# Fitting a minibinder to a LytTR family regulator

The target was a LytTR family transcriptional regulator from Coriobacteriales, possibly a single domain of the full protein. Its binding site combined an exposed strand edge, a hydrophobic surface and a helix bearing positive charges.

Target sequence: MRVEIVEDPAFTETVVRIGCARLDQQVADLVARLRILDRTVVGVEDGTTYVAPASEVRFVESVDRRCFAYTADRVLESRLTLAEFEDRLGDVGFVRASRSCIVNLSHVAALSPDINGRLRAVLDTAEELQVSRSFVRPLKRALGME

Starting minibinder, 70 residues: SPNLRFEYRGDDLEGKIEALRRFLNQFQTELARAEREGDDPDYIEWLRDLVDLVQAIIGFFERKAAAEAQ

Structure prediction before any mutation:
């Protein structure tokens, strides 16, 4: 496989073009890997639109039907619903923890059950989230489908 | 409640999986004790759900580690 890189200031985003004689499984696998690497979250903070890699998002919270994606240093309001976040990013570890919250498992630093039958998750930002007992079974099912 | 706690702050995926397996062992041991001693059925069901969840989390990280090796 030959790789060519074209550097031109006219590009406003990175473009990948694949030349192949036939769309086979090897090419399809390469495209699937590229799509995983290009996973992004778009949101607004203080009137500015940001594009963040999904890997930087620690959790997503819905408040009054508005969704907010939390990174280490920003809170990005997204136009996506929690269901849309799950559909798009579930395969990279975004899982529903409650009616109003999605957690990114890649950023979970601690888990402990509590005396009320809930599961406490502590993120690498030291933020704490509660997994409601009613979401434990759906969460394990979603992870098992991957 | 029991001292059932997962904690791992390294960025090594294999280390995280190993810590989660130790955590799984703690839940499985407590579940076996609770079943043998006839504890509250609601507590036993909760422990079963947590065992299954931790197994699913381990599976997710194992698949992630396999994908990164390719």
């Amino acid at each position: 496989m030959r790789v060519e890189i074209v550097e031109d200031p006219a590009f406003t985003e990175t473009v990948v073009r694949i030349g192949c004689a036939r769309l086979d499984q090897q090419v399809a696998d390469l495209v699937a890997r590229l799509r995983i690497l290009d996973r992004t979250v778009v949101g607004v903070e203080d009137g500015t639109t940001y594009v963040a890699p999904a890997s930087e998002v620690r959790f997503v919270e819905s408040v009054d039907r508005r969704c907010f994606a939390y990174t280490a240093d920003r809170v990005l309001e997204s136009r996506l619903t929690l269901a849309e976040f799950e559909d798009r990013l579930g395969d990279v570890g975004f899982v529903r923890a409650s009616r109003s919250c999605i957690v990114n498992l890649s950023h979970v630093a601690a888990l402990s059950p509590d005396i009320n039958g809930r599961l406490r998750a502590v993120l690498d930002t030291a933020e704490e989230l509660q997994v409601s007992r009613s979401f434990v079974r759906p969460l394990k099912r979603a992870l098992g489908m991957e | 409640s029991p001292n059932l706690r997962f904690e791992y702050r390294g960025d090594d995926l294999e280390g995280k999986i190993e810590a989660l397996r130790r955590f799984l062992n703690q839940f499985q041991t407590e579940l076996a004790r609770a079943e043998r001693e006839g504890d509250d059925p609601d507590y036993i069901e909760w422990l079963r759900d947590l065992v299954d969840l931790v197994q699913a989390i381990i599976g997710f990280f194992e698949r992630k580690a396999a994908a990164e090796a390719q």

The binder's short strand paired with target Ala109 and Leu111. Its second helix ran from the target's basic Arg133, Arg137 and Lys140 to a hydrophobic patch around Leu105 and Leu143.

All structures and binding effects here were computed, and none were measured. Each mutant was compared with its parent, the best design up to that point.

## The binder's loop and first helix

Under R9H and N25Q, predicted affinity moved upward. Binder Arg9 had grazed target Ala109, Val122 and Leu123, whereas His9 brushed only Ala109. Position 25 made no lasting contact in either form. These contacts did not explain the gain, and both changes were carried forward.

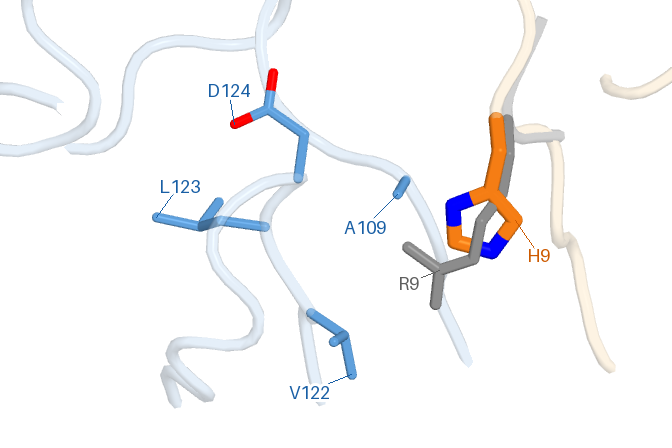
R9H beside target Ala109, Val122 and Leu123, with the old side chain gray, the new one orange and target residues blue. These views use one predicted model apiece and draw its polar contacts as dashes; the text counts only contacts that most of the models share.

## The helical face

D49W with F61N was strongly unfavorable for predicted binding. Binder Asp49 had formed salt bridges with target Arg137 and Lys140, while Phe61 had rested against target Leu105 and Ser106. The mutant could not be placed reliably and was dropped. Losing either the charge pairing or the aromatic cover could have been responsible.

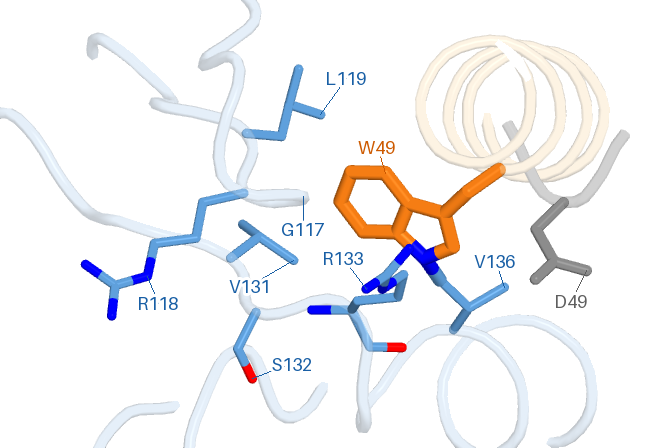
D49W near target Leu119, Arg133 and Val136.

The model said I57L greatly weakened the interface. Binder Ile57 had only lightly touched target Leu105, Leu111 and Leu143, yet leucine left no dependable bound arrangement. The two side chains differ in branching rather than size, so shape may have mattered, perhaps within the binder itself. Ile57 stayed.

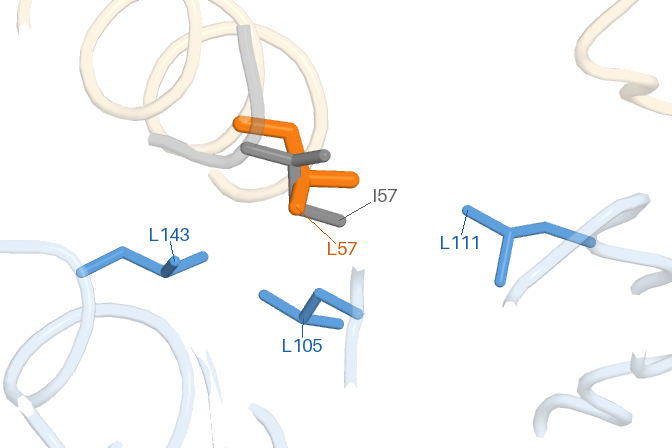
I57L with target Leu105, Leu111 and Leu143.

Next came K16R with L53Y, giving a binder predicted to be tighter than the parent. Binder residue 16 moved its hydrogen bond from the backbone of target Ser106 to that of Val108. Tyr53 kept leucine's contacts with target Val136 and Leu139 but exchanged Lys140 for Leu119.

Nearby, binder Ile57 settled against target Leu105 and Leu139, and Ala56 shifted from target Leu143 to Leu139. The larger ring may have filled the hydrophobic surface better, although neither change was tested alone. Both were kept.

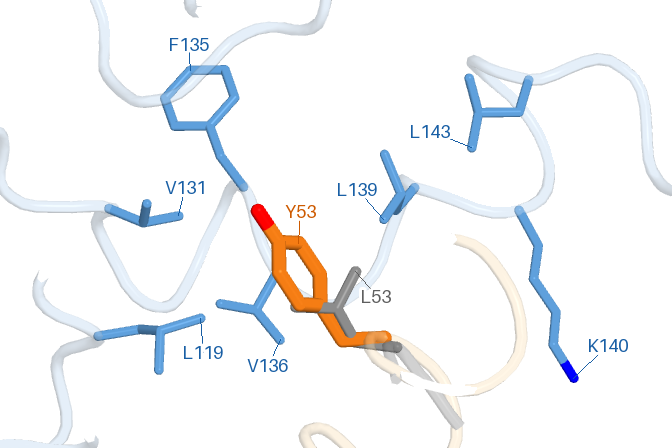
L53Y among target Leu119, Val136, Leu139 and Lys140.

G59M with F61N was predicted to be highly unfavorable and was discarded. Binder Gly59 had skimmed target Met145, and Phe61 had covered target Leu105 and Ser106. No trustworthy complex emerged afterward. This repeat failure cast suspicion on replacing Phe61 with a small polar residue, though another change accompanied it each time.

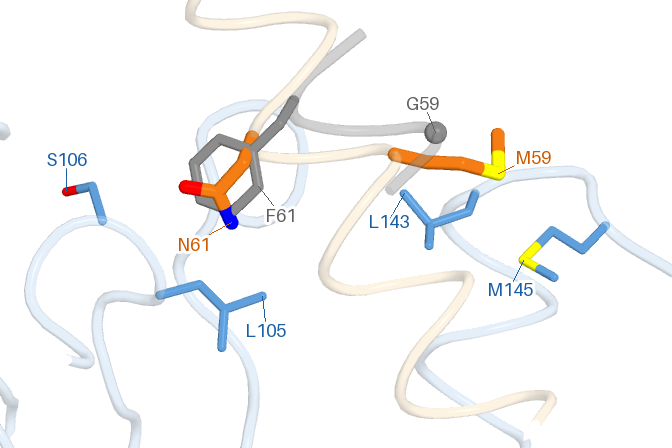
F61N and G59M with target Leu105, Ser106, Leu143 and Met145.

## Around target Pro113 and Ile115

Under F27L, computed affinity rose sharply. Binder Phe27 had leaned on target Pro113, but Leu27 made no persistent target contact. Meanwhile, binder Tyr43 gained a contact with target Ile115. The smaller side chain may have let the helices settle more comfortably against the target. This mutant became the parent.

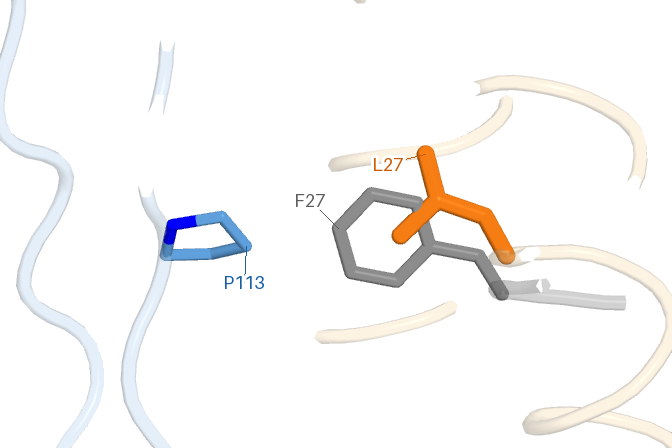
F27L next to target Pro113.

Y43M with R63Y had essentially no effect on predicted binding. Binder Met43 lay against target Ile115 as tyrosine had. Tyr63 lost arginine's hydrogen bond to the target's Leu143 backbone and its contact with Met145, while binder Lys64 gained a hydrogen bond to target Ser106. Gains and losses may have cancelled, and the parent was retained.

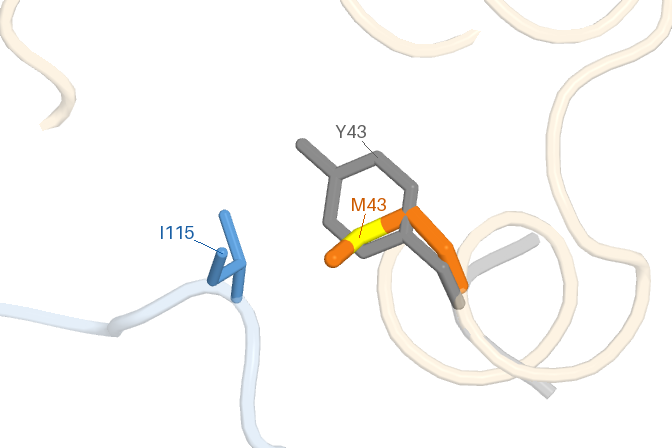
Y43M next to target Ile115.

## The strand edge and neighboring hydrophobic surface

According to the model, F6L with A66E weakened the interface. Binder Phe6 had stretched across target Val108 through Leu111. Leu6 kept the backbone hydrogen bond but touched only Leu111, and position 66 stayed clear of the target.

Binder Tyr8 picked up contacts with target Val108 and Ala109, but Leu4 let go of target Pro113, and Phe23 of target Leu111. Leucine probably covered the strand less well than the ring had. Neither change was kept.

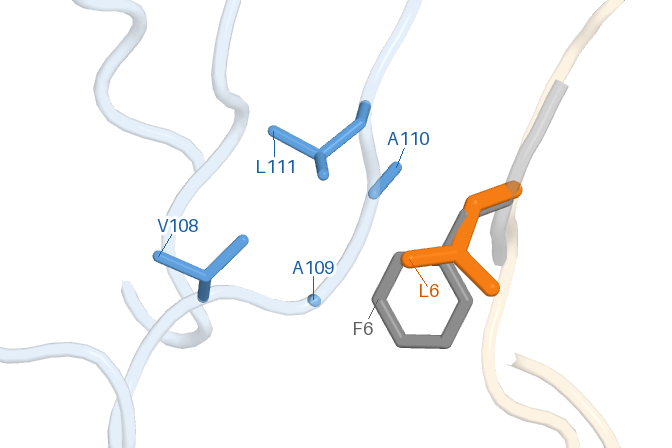
F6L along target Val108, Ala109, Ala110 and Leu111.

With A56I and A66N, the binder was expected to be far looser than the parent. Binder Ala56 had sat against target Leu139 and Lys140, while Ala66 had no stable contact. The mutant found no convincing placement and was set aside. Crowding at position 56 was plausible, as was a less stable helix after the loss of both alanines.

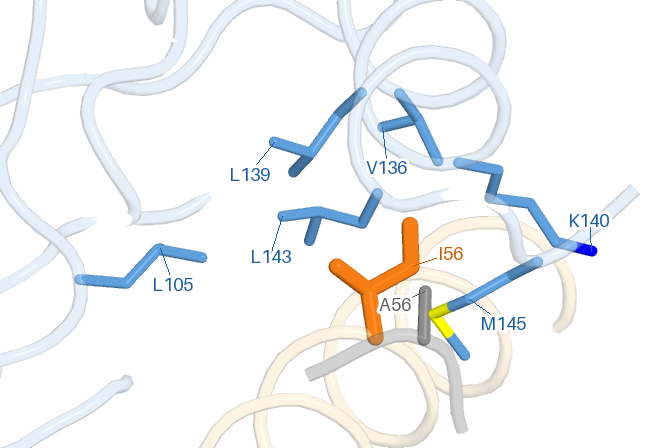
A56I near target Leu139, Lys140 and Leu143.

R16H with Y53M was very unfavorable for modelled binding. Binder His16 touched target Ala110 and hydrogen-bonded to the backbone of Leu111 instead of Val108. Met53 retained target Leu119 and Val136 but traded Leu139 for Gly117. Binder Tyr43 also lost target Ile115, and Trp46 lost its hydrogen bond to target Asp114, suggesting a wider shift in seating. The parent stood.

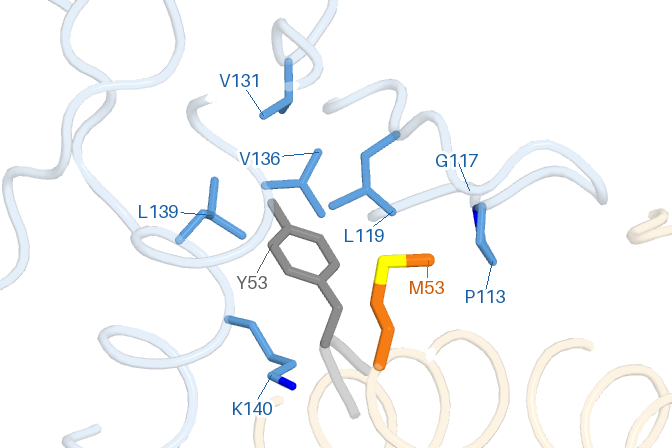
Y53M among target Gly117, Leu119, Val136 and Leu139.

Under E7W and D42E, predicted affinity fell. Binder Glu7 had rested on target Ala110, whereas the bulkier Trp7 merely brushed Ala109 and Ala110. Glu42 preserved aspartate's charge but lost its salt bridge to target Arg133, so side-chain length may have mattered there. Both changes were dropped.

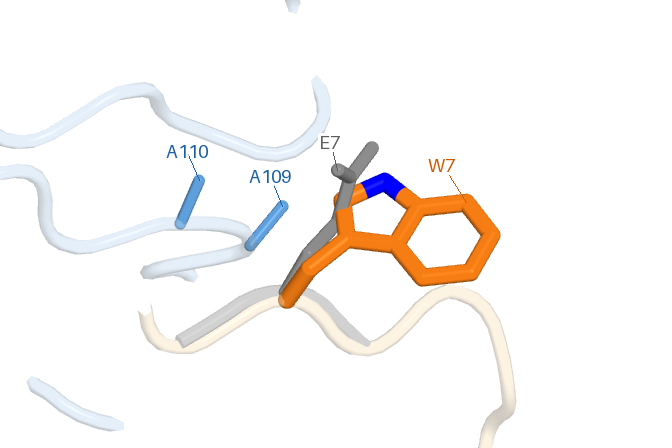
E7W beside target Ala109 and Ala110.

For F60T with A67D, the prediction was strongly unfavorable. Binder Phe60 had spanned target Val92, Gly93, Leu105 and Leu143, while Ala67 had no regular partner on the target. The mutant gave no reliable complex and was rejected. Threonine was probably too small and polar for this patch, though A67D may have contributed.

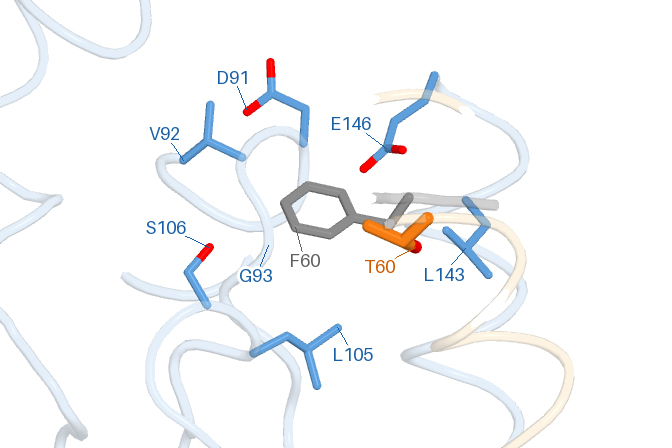
F60T facing target Val92, Gly93, Leu105 and Leu143.

## Along the target's basic helix

The model said W46E severely weakened the interface. Binder Trp46 had contacted target Gly117, Arg118, Leu119, Arg133 and Val136 and hydrogen-bonded to the Asp114 backbone. Glu46 reached only Gly117 and Arg133, making a hydrogen bond and a salt bridge, while binder Asp42 lost its own bridge to Arg133. The new charge pair apparently could not replace the broad indole ring, so Trp46 stayed.

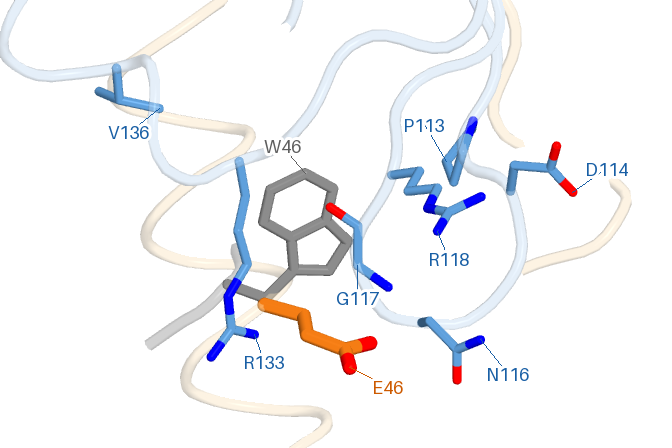
W46E with target Asp114, Gly117, Arg118 and Arg133.

D52E produced a binder predicted to be about as tight as the parent. Binder Asp52 had formed a salt bridge with target Lys140, which Glu52 scarcely touched. That bridge seemed to contribute little, as is common for charge pairs exposed to water. The change was not adopted.

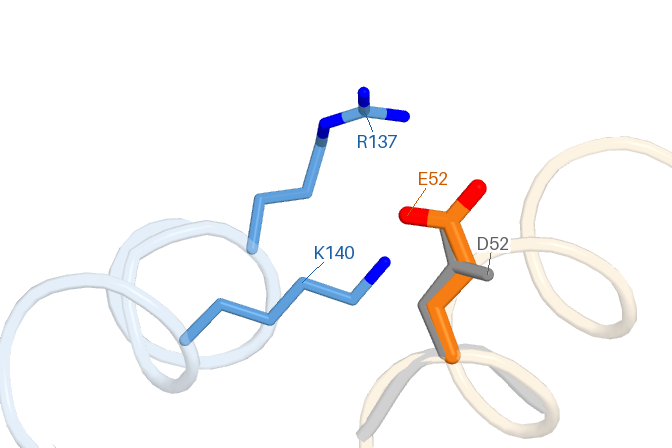
D52E near target Arg137 and Lys140.

Q55Y was roughly neutral for computed binding. Binder Gln55 had grazed target Lys140 and Met145, and Tyr55 made fuller contact with Met145. Extra packing at this edge apparently added little, and the parent was kept.

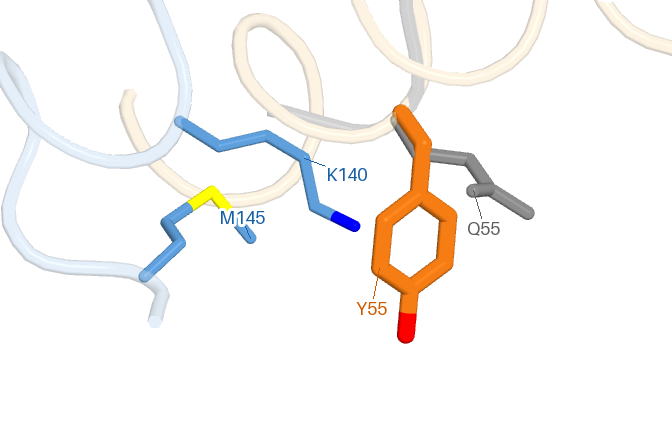
Q55Y near target Lys140 and Met145.

Under E45R and Y53E, predicted affinity dropped steeply. Binder Arg45 lost glutamate's salt bridge to target Arg137. Glu53 only skimmed target Val136, giving up tyrosine's contacts with Leu119 and Leu139. The bridge from binder Asp42 to target Arg133 vanished too. A positive charge near the basic helix and an acid on a hydrophobic surface were both plausible causes, and neither change was kept.

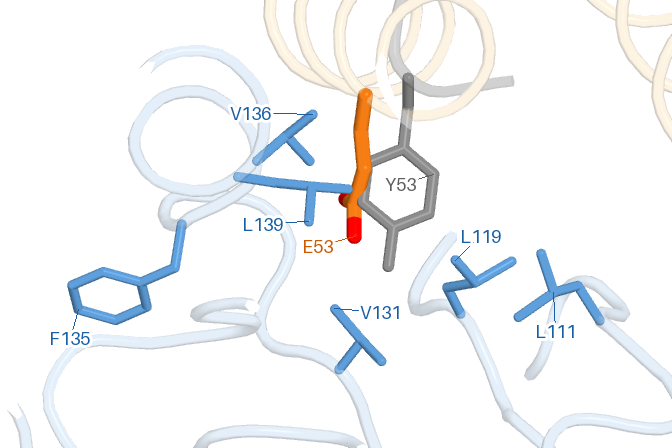
Y53E among target Leu119, Val136 and Leu139.

## The whole interface

The best design carried R9H, K16R, N25Q, F27L and L53Y. It was predicted to bind far better than the starting design, with a confidently modelled interface.

Final sequence: SPNLRFEYHGDDLEGRIEALRRFLQQLQTELARAEREGDDPDYIEWLRDLVDYVQAIIGFFERKAAAEAQ

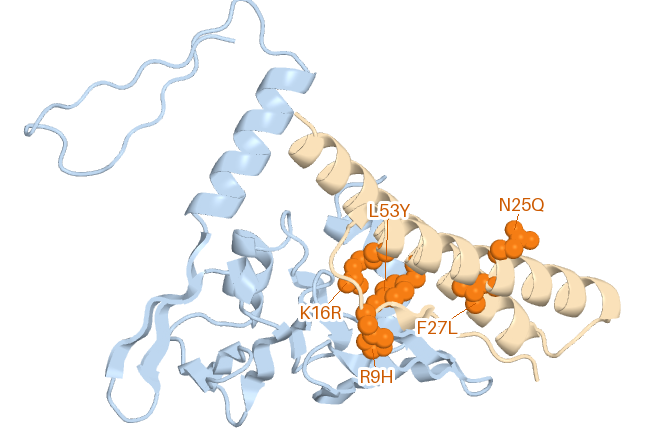
The final complex, with the target pale blue, the binder pale orange and side chains that differ from the start as orange spheres.

The predictions favored a binder that paired its strand with target Ala109 and Leu111 and covered the adjoining surface with aromatic side chains: Phe6, Trp46, Tyr53, Phe60 and Phe61. Of these, only Trp46 was tested in isolation. The favored design also presented acidic Asp42, Glu45 and Asp49 to target Arg133 and Arg137, while its Arg16 reached the target's backbone.

Fit appeared to matter more than bulk. The models preferred leucine to phenylalanine at binder position 27, isoleucine to leucine at 57 and, less certainly, a small residue at 56. They tolerated the changes tried at 43, 52, 55 and 63. They argued against shrinking the interface aromatics, placing acids on the hydrophobic surface and removing the negative charges facing the target's arginines.